# Design review: a minibinder for a CGNR zinc finger protein

The target was a CGNR zinc finger domain-containing protein from Sporolactobacillaceae.

Target sequence: MDLLWTDFLNSVWRDWRGTGKPPEDRLGQRDWQTRFLNKWELQAPVPAGPDELKALVRLRTFLQQLTEKLAAGEQIDQADVDGLNAFLKQTPVIRTIIKGENGKGWRLKSVAAQQGWAQVMDAVVTSFIQTAIEGNPERIKICENKDCLWVFYDNTRNRSKRYCDDKTCGNLIKVRKFRERQKTE

Starting binder sequence: QPSERERYYESQLERFEDLEYAFEEALEYMREYRSGGYDYEDYEEYEEEEEALEALLEELMEELDRYRYQQ

Predicted structure:
């Protein structure tokens, strides 16, 4: 299942088929940024400037470390919370009243005090907290294809999903395991 | 000399390898699409091709298992 924060972490392309190609960091690429923002209905200047990209990389590195910890069955500790709070402090929100659904009535909404990539980072951190802290962190997994390593959220009933996507990594590994069995003579 | 059974098995294994190659290429396009690749208008065609190849591979894998590991 794709979430805002898991898509953010999966911004590094890896040679998931094991063909020998080096990984490619797509976070700074205009095409990747445009598609990411469009998918999640976010807006920011494209491409991100050097300082903005540095902040995005820092956030990705931090969340990746927490994700690996959670996928290994460890629990969030105070140092992890302090780190999350440091990011939240950099992206303060303000409360505002906006038009309600279908332009009728009014409702209270929290919006980022800053625009652009700061707002995007706030959305990413909030998405992570909602699933990893307030939700079910045991559903946070790393793809068992060792060449892929995508982060995903397992929303299956039995929490039994092993690969980020059954259609790609799941099928790839299934077919390759069969081929390996045929080599015994 | 290989028997008819052995020749049949090896021919089906060659067919498996050809299908596997096409299958992995279809998977590559689908993965790039999800990662924000450019070919949106082609996605349904590749998805249909992937599903057809998957079904053929599954049938062939079951057949090859019956020849190799049956009892």
């Amino acid at each position: 299942m794709d979430l805002l924060w898991t898509d953010f972490l999966n911004s590094v392309w890896r040679d998931w088929r094991g063909t020998g190609k080096p990984p490619e960091d797509r976070l700074g690429q205009r095409d990747w940024q445009t598609r990411f923002l469009n998918k999640w209905e976010l807006q920011a200047p494209v491409p991100a400037g050097p300082d903005e990209l540095k902040a995005l990389v820092r956030l990705r590195t931090f969340l990746q470390q927490l994700t690996e910890k959670l996928a290994a069955g460890e629990q969030i500790d105070q140092a992890d919370v302090d780190g999350l709070n440091a990011f939240l402090k950099q992206t303060p929100v303000i409360r505002t009243i906006i038009k309600g659904e279908n332009g009728k009535g009014w409702r209270l909404k929290s919006v980022a005090a800053q625009q652009g990539w700061a707002q995007v980072m706030d959305a990413v951190v909030t998405s992570f907290i909602q699933t990893a802290i307030e939700g079910n962190p045991e559903r946070i997994k790393i793809c068992e294809n060792k060449d892929c390593l995508w982060v995903f959220y397992d929303n299956t009933r039995n929490r039994s999903k092993r690969y980020c996507d059954d259609k790609t990594c799941g099928n790839l590994i299934k077919v390759r395991k069969f081929r390996e069995r045929q080599k015994t003579e | 000399q290989p028997s008819e059974r052995e020749r049949y098995y090896e021919s089906q294994l060659e067919r498996f390898e050809d299908l596997e190659y096409a299958f992995e290429e279809a998977l590559e396009y689908m993965r790039e699409y999800r990662s924000g690749g450019y070919d949106y208008e082609d996605y349904e065609e590749y998805e249909e091709e992937e599903e057809a190849l998957e079904a053929l591979l599954e049938e062939l894998m079951e057949e090859l298992d019956r020849y190799r590991y049956q009892q």

Every structure and binding verdict here came from computation, not from experiment.

## The target's C-terminal helix

The first candidate combined Y9E and F16Y in binder helix 1 with R68E in helix 2, and was less likely to bind, by the model. Binder Tyr9 and Arg68 had hydrogen-bonded to target Gln182, Arg68 had paired with target Glu185, and Phe16 had rested against the target's Val175, Phe178 and Arg179. The variant could not be placed reliably, so charge repulsion at Glu185 was only one possible cause. The starting design remained the reference.

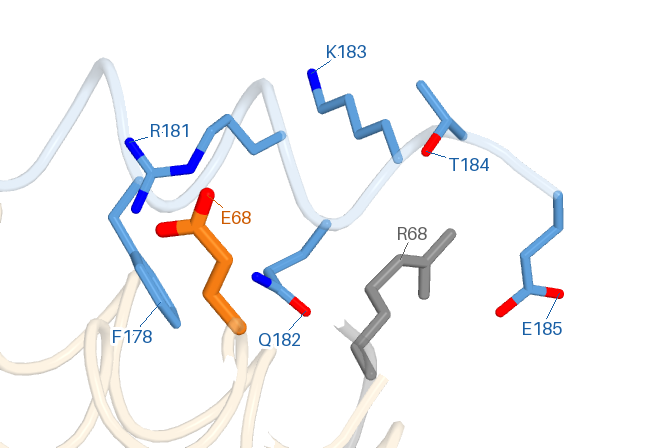
R68E near target Gln182 and Glu185, overlaid on the earlier pose, with the old side chain gray, the new one orange and target residues blue. Here and below, any dashes link polar atoms that lie close in one sampled model; the text follows the consensus of the predictions, so the two can differ.

## Around the target's Trp16, Trp150 and Asn171

With S35Y, at the end of helix 1, the modelled interface improved greatly. The binder's serine had only grazed the target, whereas tyrosine lay against target Trp150 and Asp2 and hydrogen-bonded to the latter. Binder Arg31 also reached target Thr168. A ring with a polar tip apparently suited this mixed aromatic and acidic patch. This became the reference.

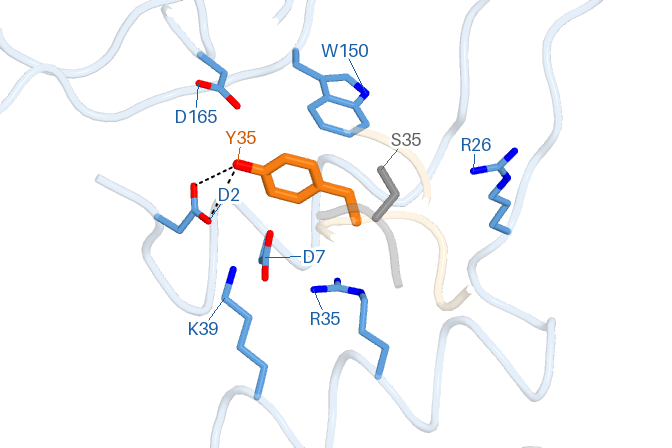
S35Y with target Asp2, Trp150 and their neighbors.

Pairing R31M in helix 1 with E50Y in helix 2 left predicted binding about the same. Binder Met31 kept the arginine's contacts with target Trp16 and Thr168 but lost Trp150. Binder Glu50 had scarcely reached the target, while Tyr50 hydrogen-bonded to its Asn171 and Lys167 backbone. Gains and losses may have cancelled, and neither swap was kept.

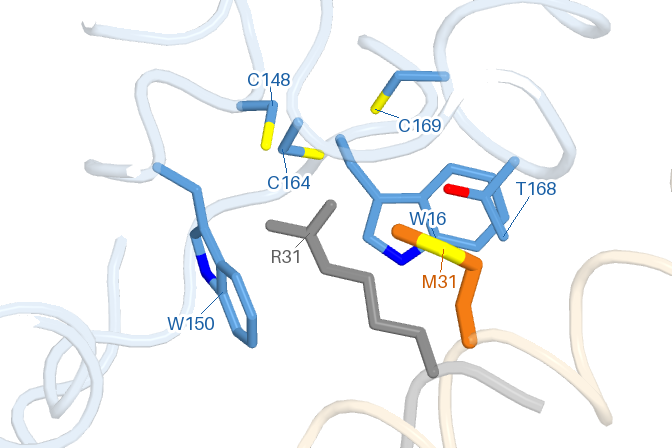
R31M among target Trp16, Trp150 and Thr168.

The candidate carrying L27M, in helix 1, and E50Y was expected to be a stronger binder. Binder Met27 retained leucine's packing against target Trp16 and Leu172 and added Thr168 and Asn171, plausibly through its longer, flexible chain. Binder Tyr50 again engaged target Lys167 and Asn171. Neither swap was tested alone, and both entered the reference.

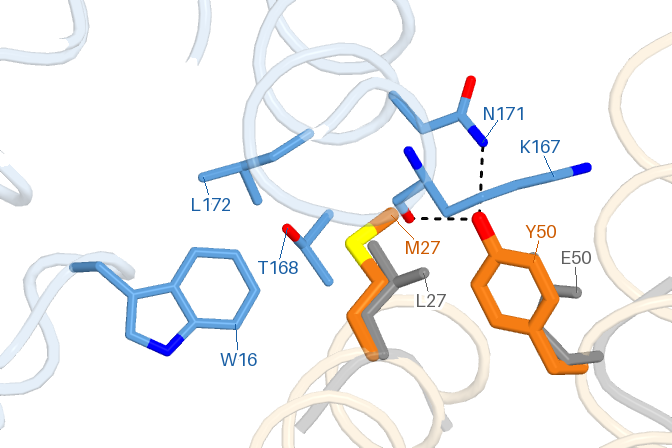
L27M and E50Y with target Trp16, Lys167, Thr168, Asn171 and Leu172.

The predicted effect of Y35V was negative. The binder's valine still touched target Trp150 but gave up tyrosine's packing and hydrogen bond with Asp2. Like the original serine, it was probably too short to span both, so Tyr35 stayed.

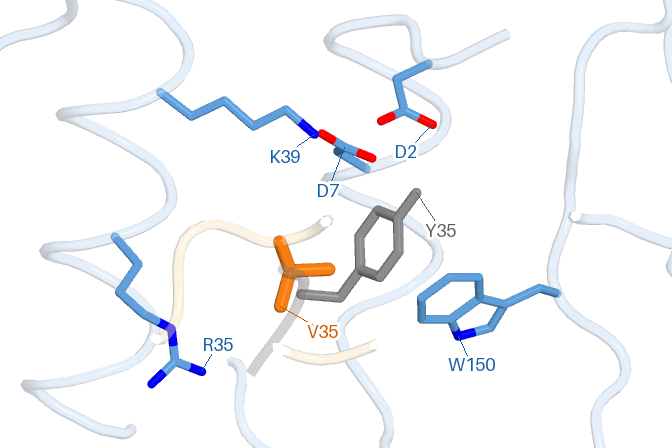
Y35V near target Asp2 and Trp150.

## Along the binder's second helix

M61L was computed to be highly unfavorable. Binder Met61 had leaned on target Phe178, and with leucine the model found no dependable arrangement for the complex. A branched chain may have fitted the ring poorly, but no contacts were available to confirm this. Methionine was retained.

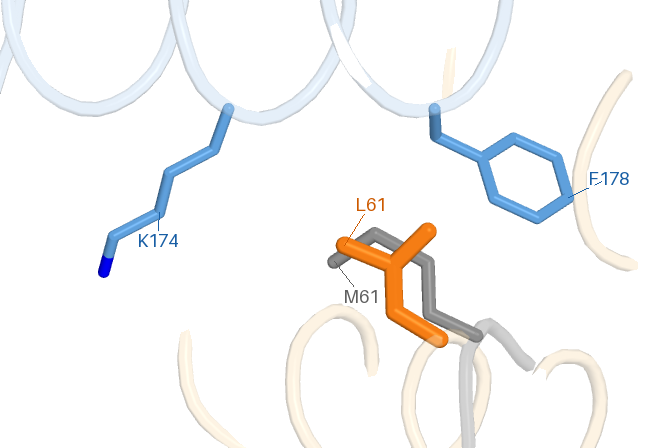
M61L beside target Lys174 and Phe178.

Together, L56Q, E58Y and L64I had a positive predicted effect. Binder Tyr58 traded glutamate's salt bridge with target Lys174 for packing against Lys174 and Asn171, plus a hydrogen bond to Asn171. Binder position 56 made no lasting target contact either way, Ile64 met target Phe178 as leucine had, and binder Leu57 newly touched target Val175. Tyrosine changed the contacts most, but its contribution was not isolated. All three swaps joined the reference.

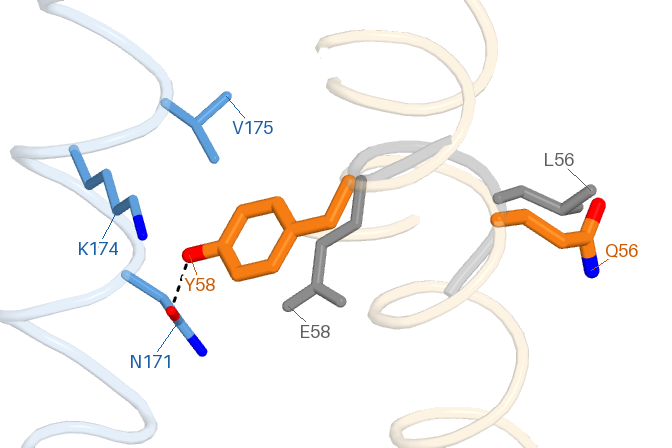
E58Y and L56Q, with target Asn171, Lys174 and Val175.

## Polar contacts across both helices

A candidate with L13W and R31M, both in helix 1, was expected to bind more weakly and was set aside. Binder Trp13 added target Arg179 to leucine's contact with Gln182. Binder Met31 lost target Trp150, and nearby Tyr35 let go of target Asp2. This comparison alone could not separate the swaps.

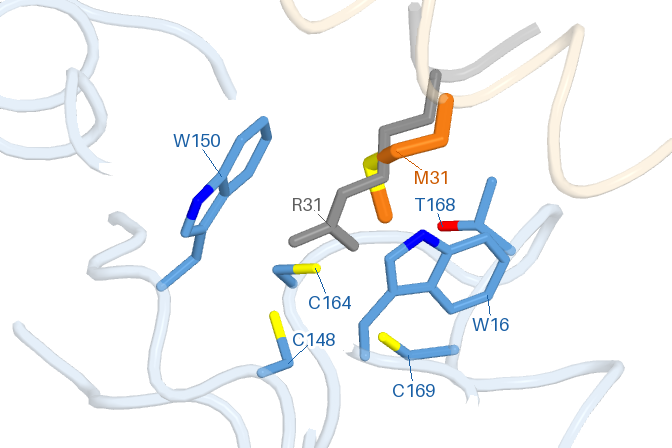
R31M facing target Trp16, Trp150 and Thr168.

The modelled interface deteriorated with E17D in helix 1 and E54N in helix 2. Binder Asp17 formed a salt bridge with target Arg179, where glutamate had made no stable contact. Binder Asn54, shorter and uncharged, lost glutamate's salt bridge to target Lys167 and hydrogen bond to Asn171. That loss may have outweighed the gain, and the reference stood.

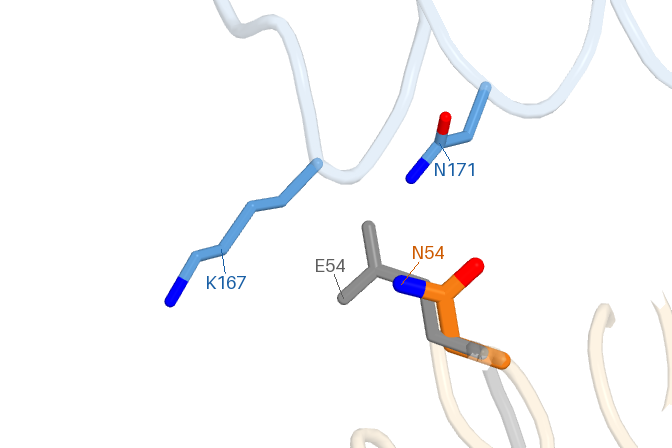
E54N near target Lys167 and Asn171.

R31Q with R68K made little difference to predicted binding. Binder Gln31 preserved arginine's packing and hydrogen-bonded to target Trp13 and Trp16. Binder Lys68 kept a hydrogen bond to the target's Arg181 backbone but lost Gln182 and Glu185. The swaps may have offset each other, and neither was adopted.

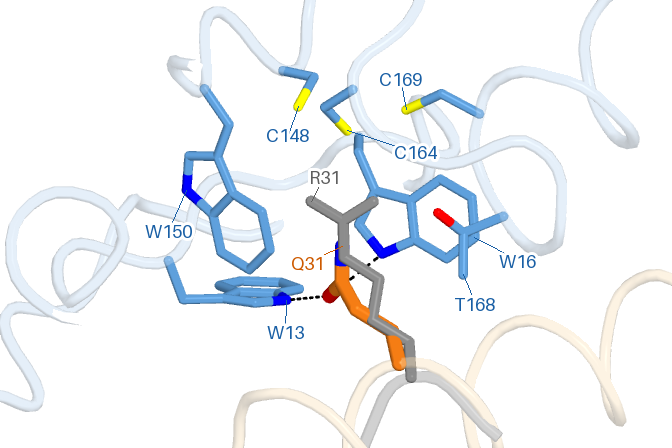
R31Q with target Trp13, Trp16, Trp150 and Thr168.

The combination of E24R, E28F and Y50F was computed to be unfavorable and was dropped. In helix 1, binder Glu24 and Glu28 had both formed salt bridges with target Arg17, and Glu24 with Arg176 too. These vanished, and binder Arg24 brought a positive charge close to Arg17. Binder Phe50 still lay against target Lys167 but lacked the hydroxyl for tyrosine's hydrogen bonds. Any of these changes could have contributed.

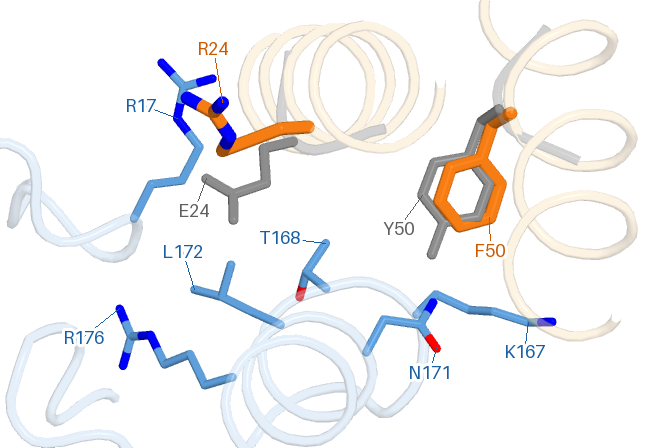
E24R and Y50F with target Arg17, Lys167, Asn171 and Arg176.

R31M alone made the design less likely to bind, by the model, so arginine stayed. Binder Met31 touched target Trp16, Trp150 and Thr168 just as arginine had, but binder Glu28 lost its hydrogen bond to Trp16 and Tyr35 lost target Asp2. A polar tip, which glutamine also offered, may help organize these neighbors. Tyr50 might have masked this cost in the first R31M candidate.

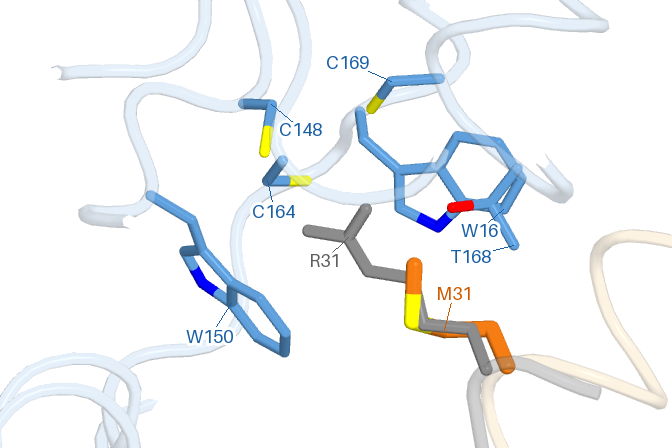
R31M alone, with target Trp16, Trp150 and Thr168.

## From the target's Asn171 to Gln182

With F23E, midway along helix 1, the candidate was expected to be a much weaker binder and was rejected. Binder Phe23 had covered target Asn171 and Val175. Glutamate hydrogen-bonded to Asn171 but abandoned that packing, while binder Tyr50 and Glu54 lost their own bonds to Asn171. A charge seemed a poor substitute for a ring on this partly nonpolar surface.

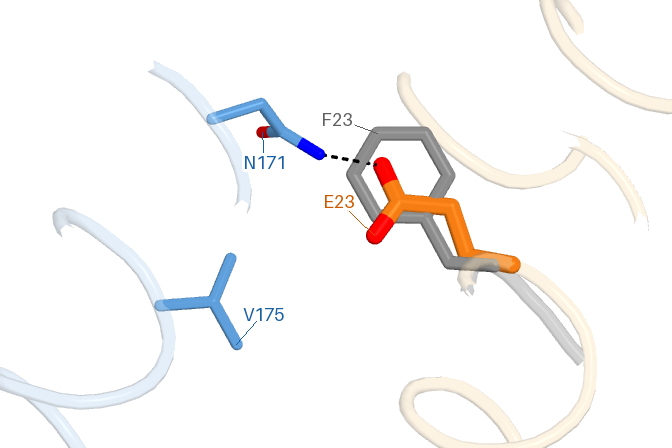
F23E against target Asn171 and Val175.

The predicted effect of D65E, in helix 2, was neutral. The binder's glutamate kept aspartate's salt bridge with target Arg181 and also touched Phe178. Either acid appeared adequate, and the reference was unchanged.

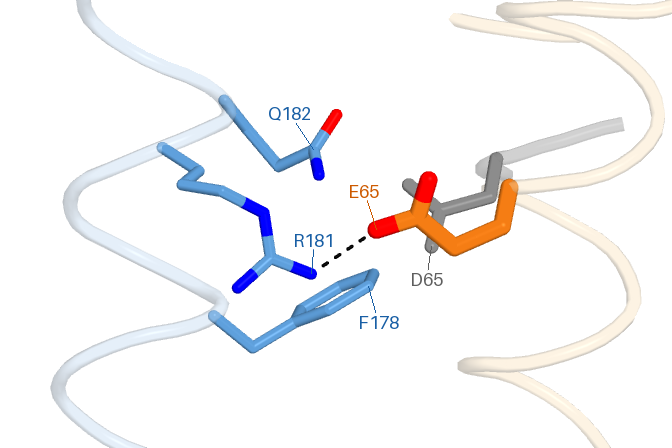
D65E with target Phe178, Arg181 and Gln182.

On its own, L13W left the modelled interface about as good as before and was not kept. Binder Trp13 again contacted target Arg179 as well as Gln182, without evident benefit. This pointed to R31M as the liability in their earlier pairing.

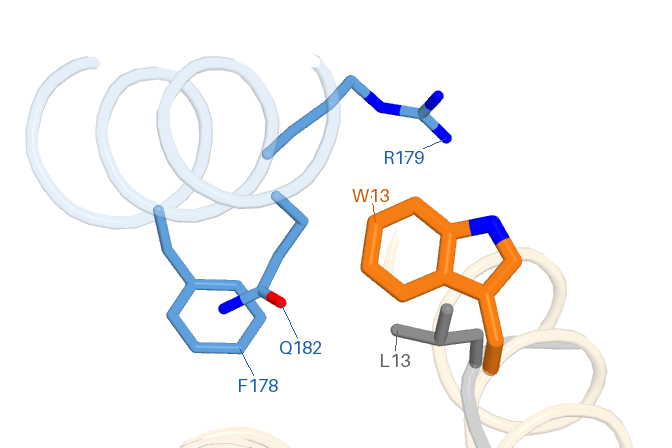
L13W beside target Phe178, Arg179 and Gln182.

## The center and edges of the interface

M27F, G37W and R68H together caused the modelled interface to deteriorate sharply, and none was retained. Binder Phe27 reached target Cys169 but lost methionine's contact with Asn171. In the binder's loop, Trp37 rested on target Arg26, where glycine had made only glancing contacts. Binder His68 held target Glu185 but lost Arg181 and Gln182. Crowding, a stiffer loop or lost hydrogen bonds could each have been responsible.

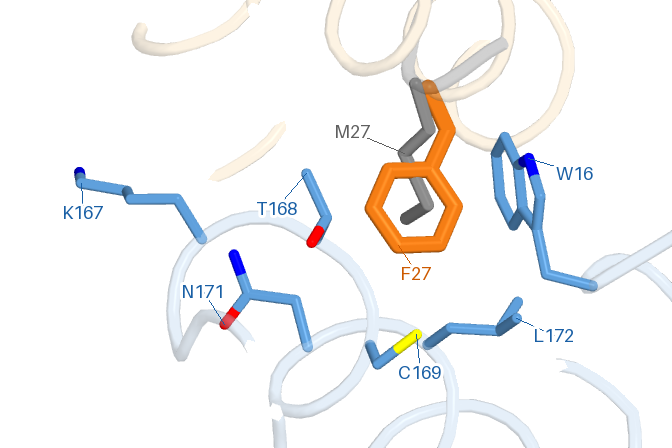
M27F among target Trp16, Thr168, Cys169, Asn171 and Leu172.

E17D alone was computed to be neutral and was not adopted. Binder Asp17 again formed the salt bridge to target Arg179 that glutamate lacked, perhaps too exposed to solvent to matter. That implicated E54N in the earlier double swap.

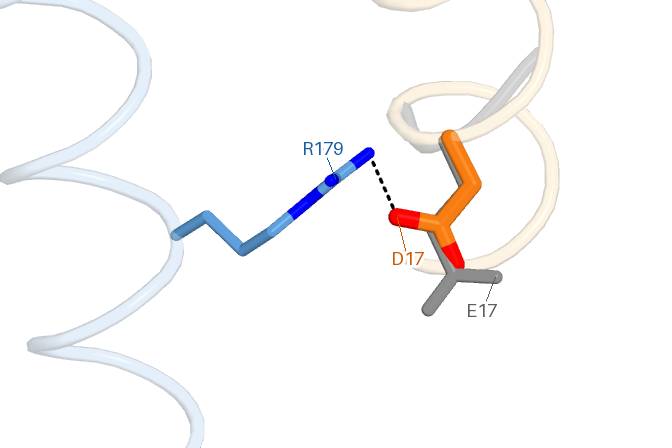
E17D next to target Arg179.

E17I left expected binding essentially unchanged, so glutamate remained. The binder's isoleucine gained packing against target Arg179, while binder Glu25 and Asp65 lost salt bridges elsewhere. Position 17 seemed indifferent to the chemistries tried.

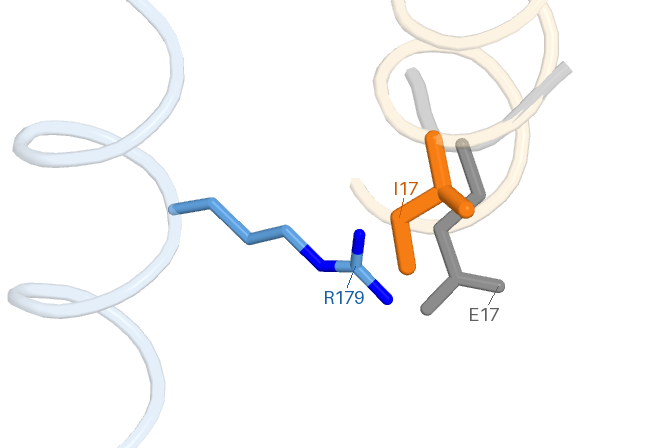
E17I next to target Arg179.

## What the target wants from a binder

The best design carried L27M, S35Y, E50Y, L56Q, E58Y and L64I. It had a confidently modelled interface and was predicted to bind far better than the starting design.

Final binder sequence: QPSERERYYESQLERFEDLEYAFEEAMEYMREYRYGGYDYEDYEEYEEEYEALEAQLYELMEEIDRYRYQQ

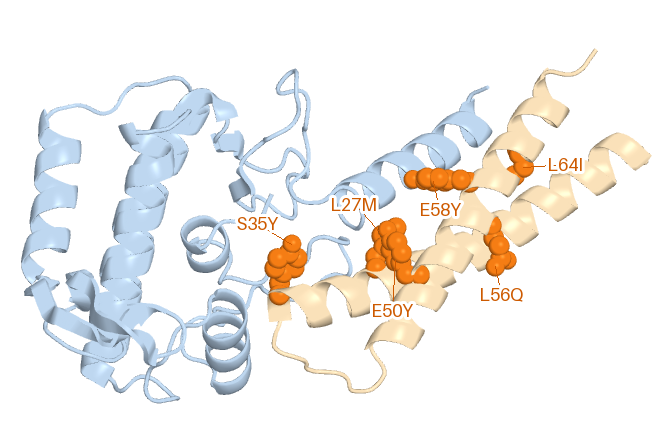
The final complex, with the target pale blue, the binder pale orange and side chains that differ from the start as orange spheres.

The predictions favored nonpolar cover along the target's C-terminal helix, especially binder Phe23 over target Val175 and binder Met61 against target Phe178. Binder Phe16 and Met27 extended that surface, though neither was tested alone. Tyrosines suited sites offering both packing and hydrogen bonds: most clearly binder position 35, at target Asp2 and Trp150, and, in combined swaps, positions 50 and 58 around target Asn171.

The model also preferred a long side chain with a polar end at binder position 31. Less directly, it favored acids at binder positions 24 and 28, facing target Arg17, and at 54, facing target Lys167. Binder Arg68 linked up with the target's far end, while positions 13, 17 and 65 tolerated the individual swaps tried without gaining from them.

On these predictions, a binder should avoid glutamate at 23, leucine at 61, methionine at 31, small residues at 35 and, more tentatively, positive charge near target Arg17.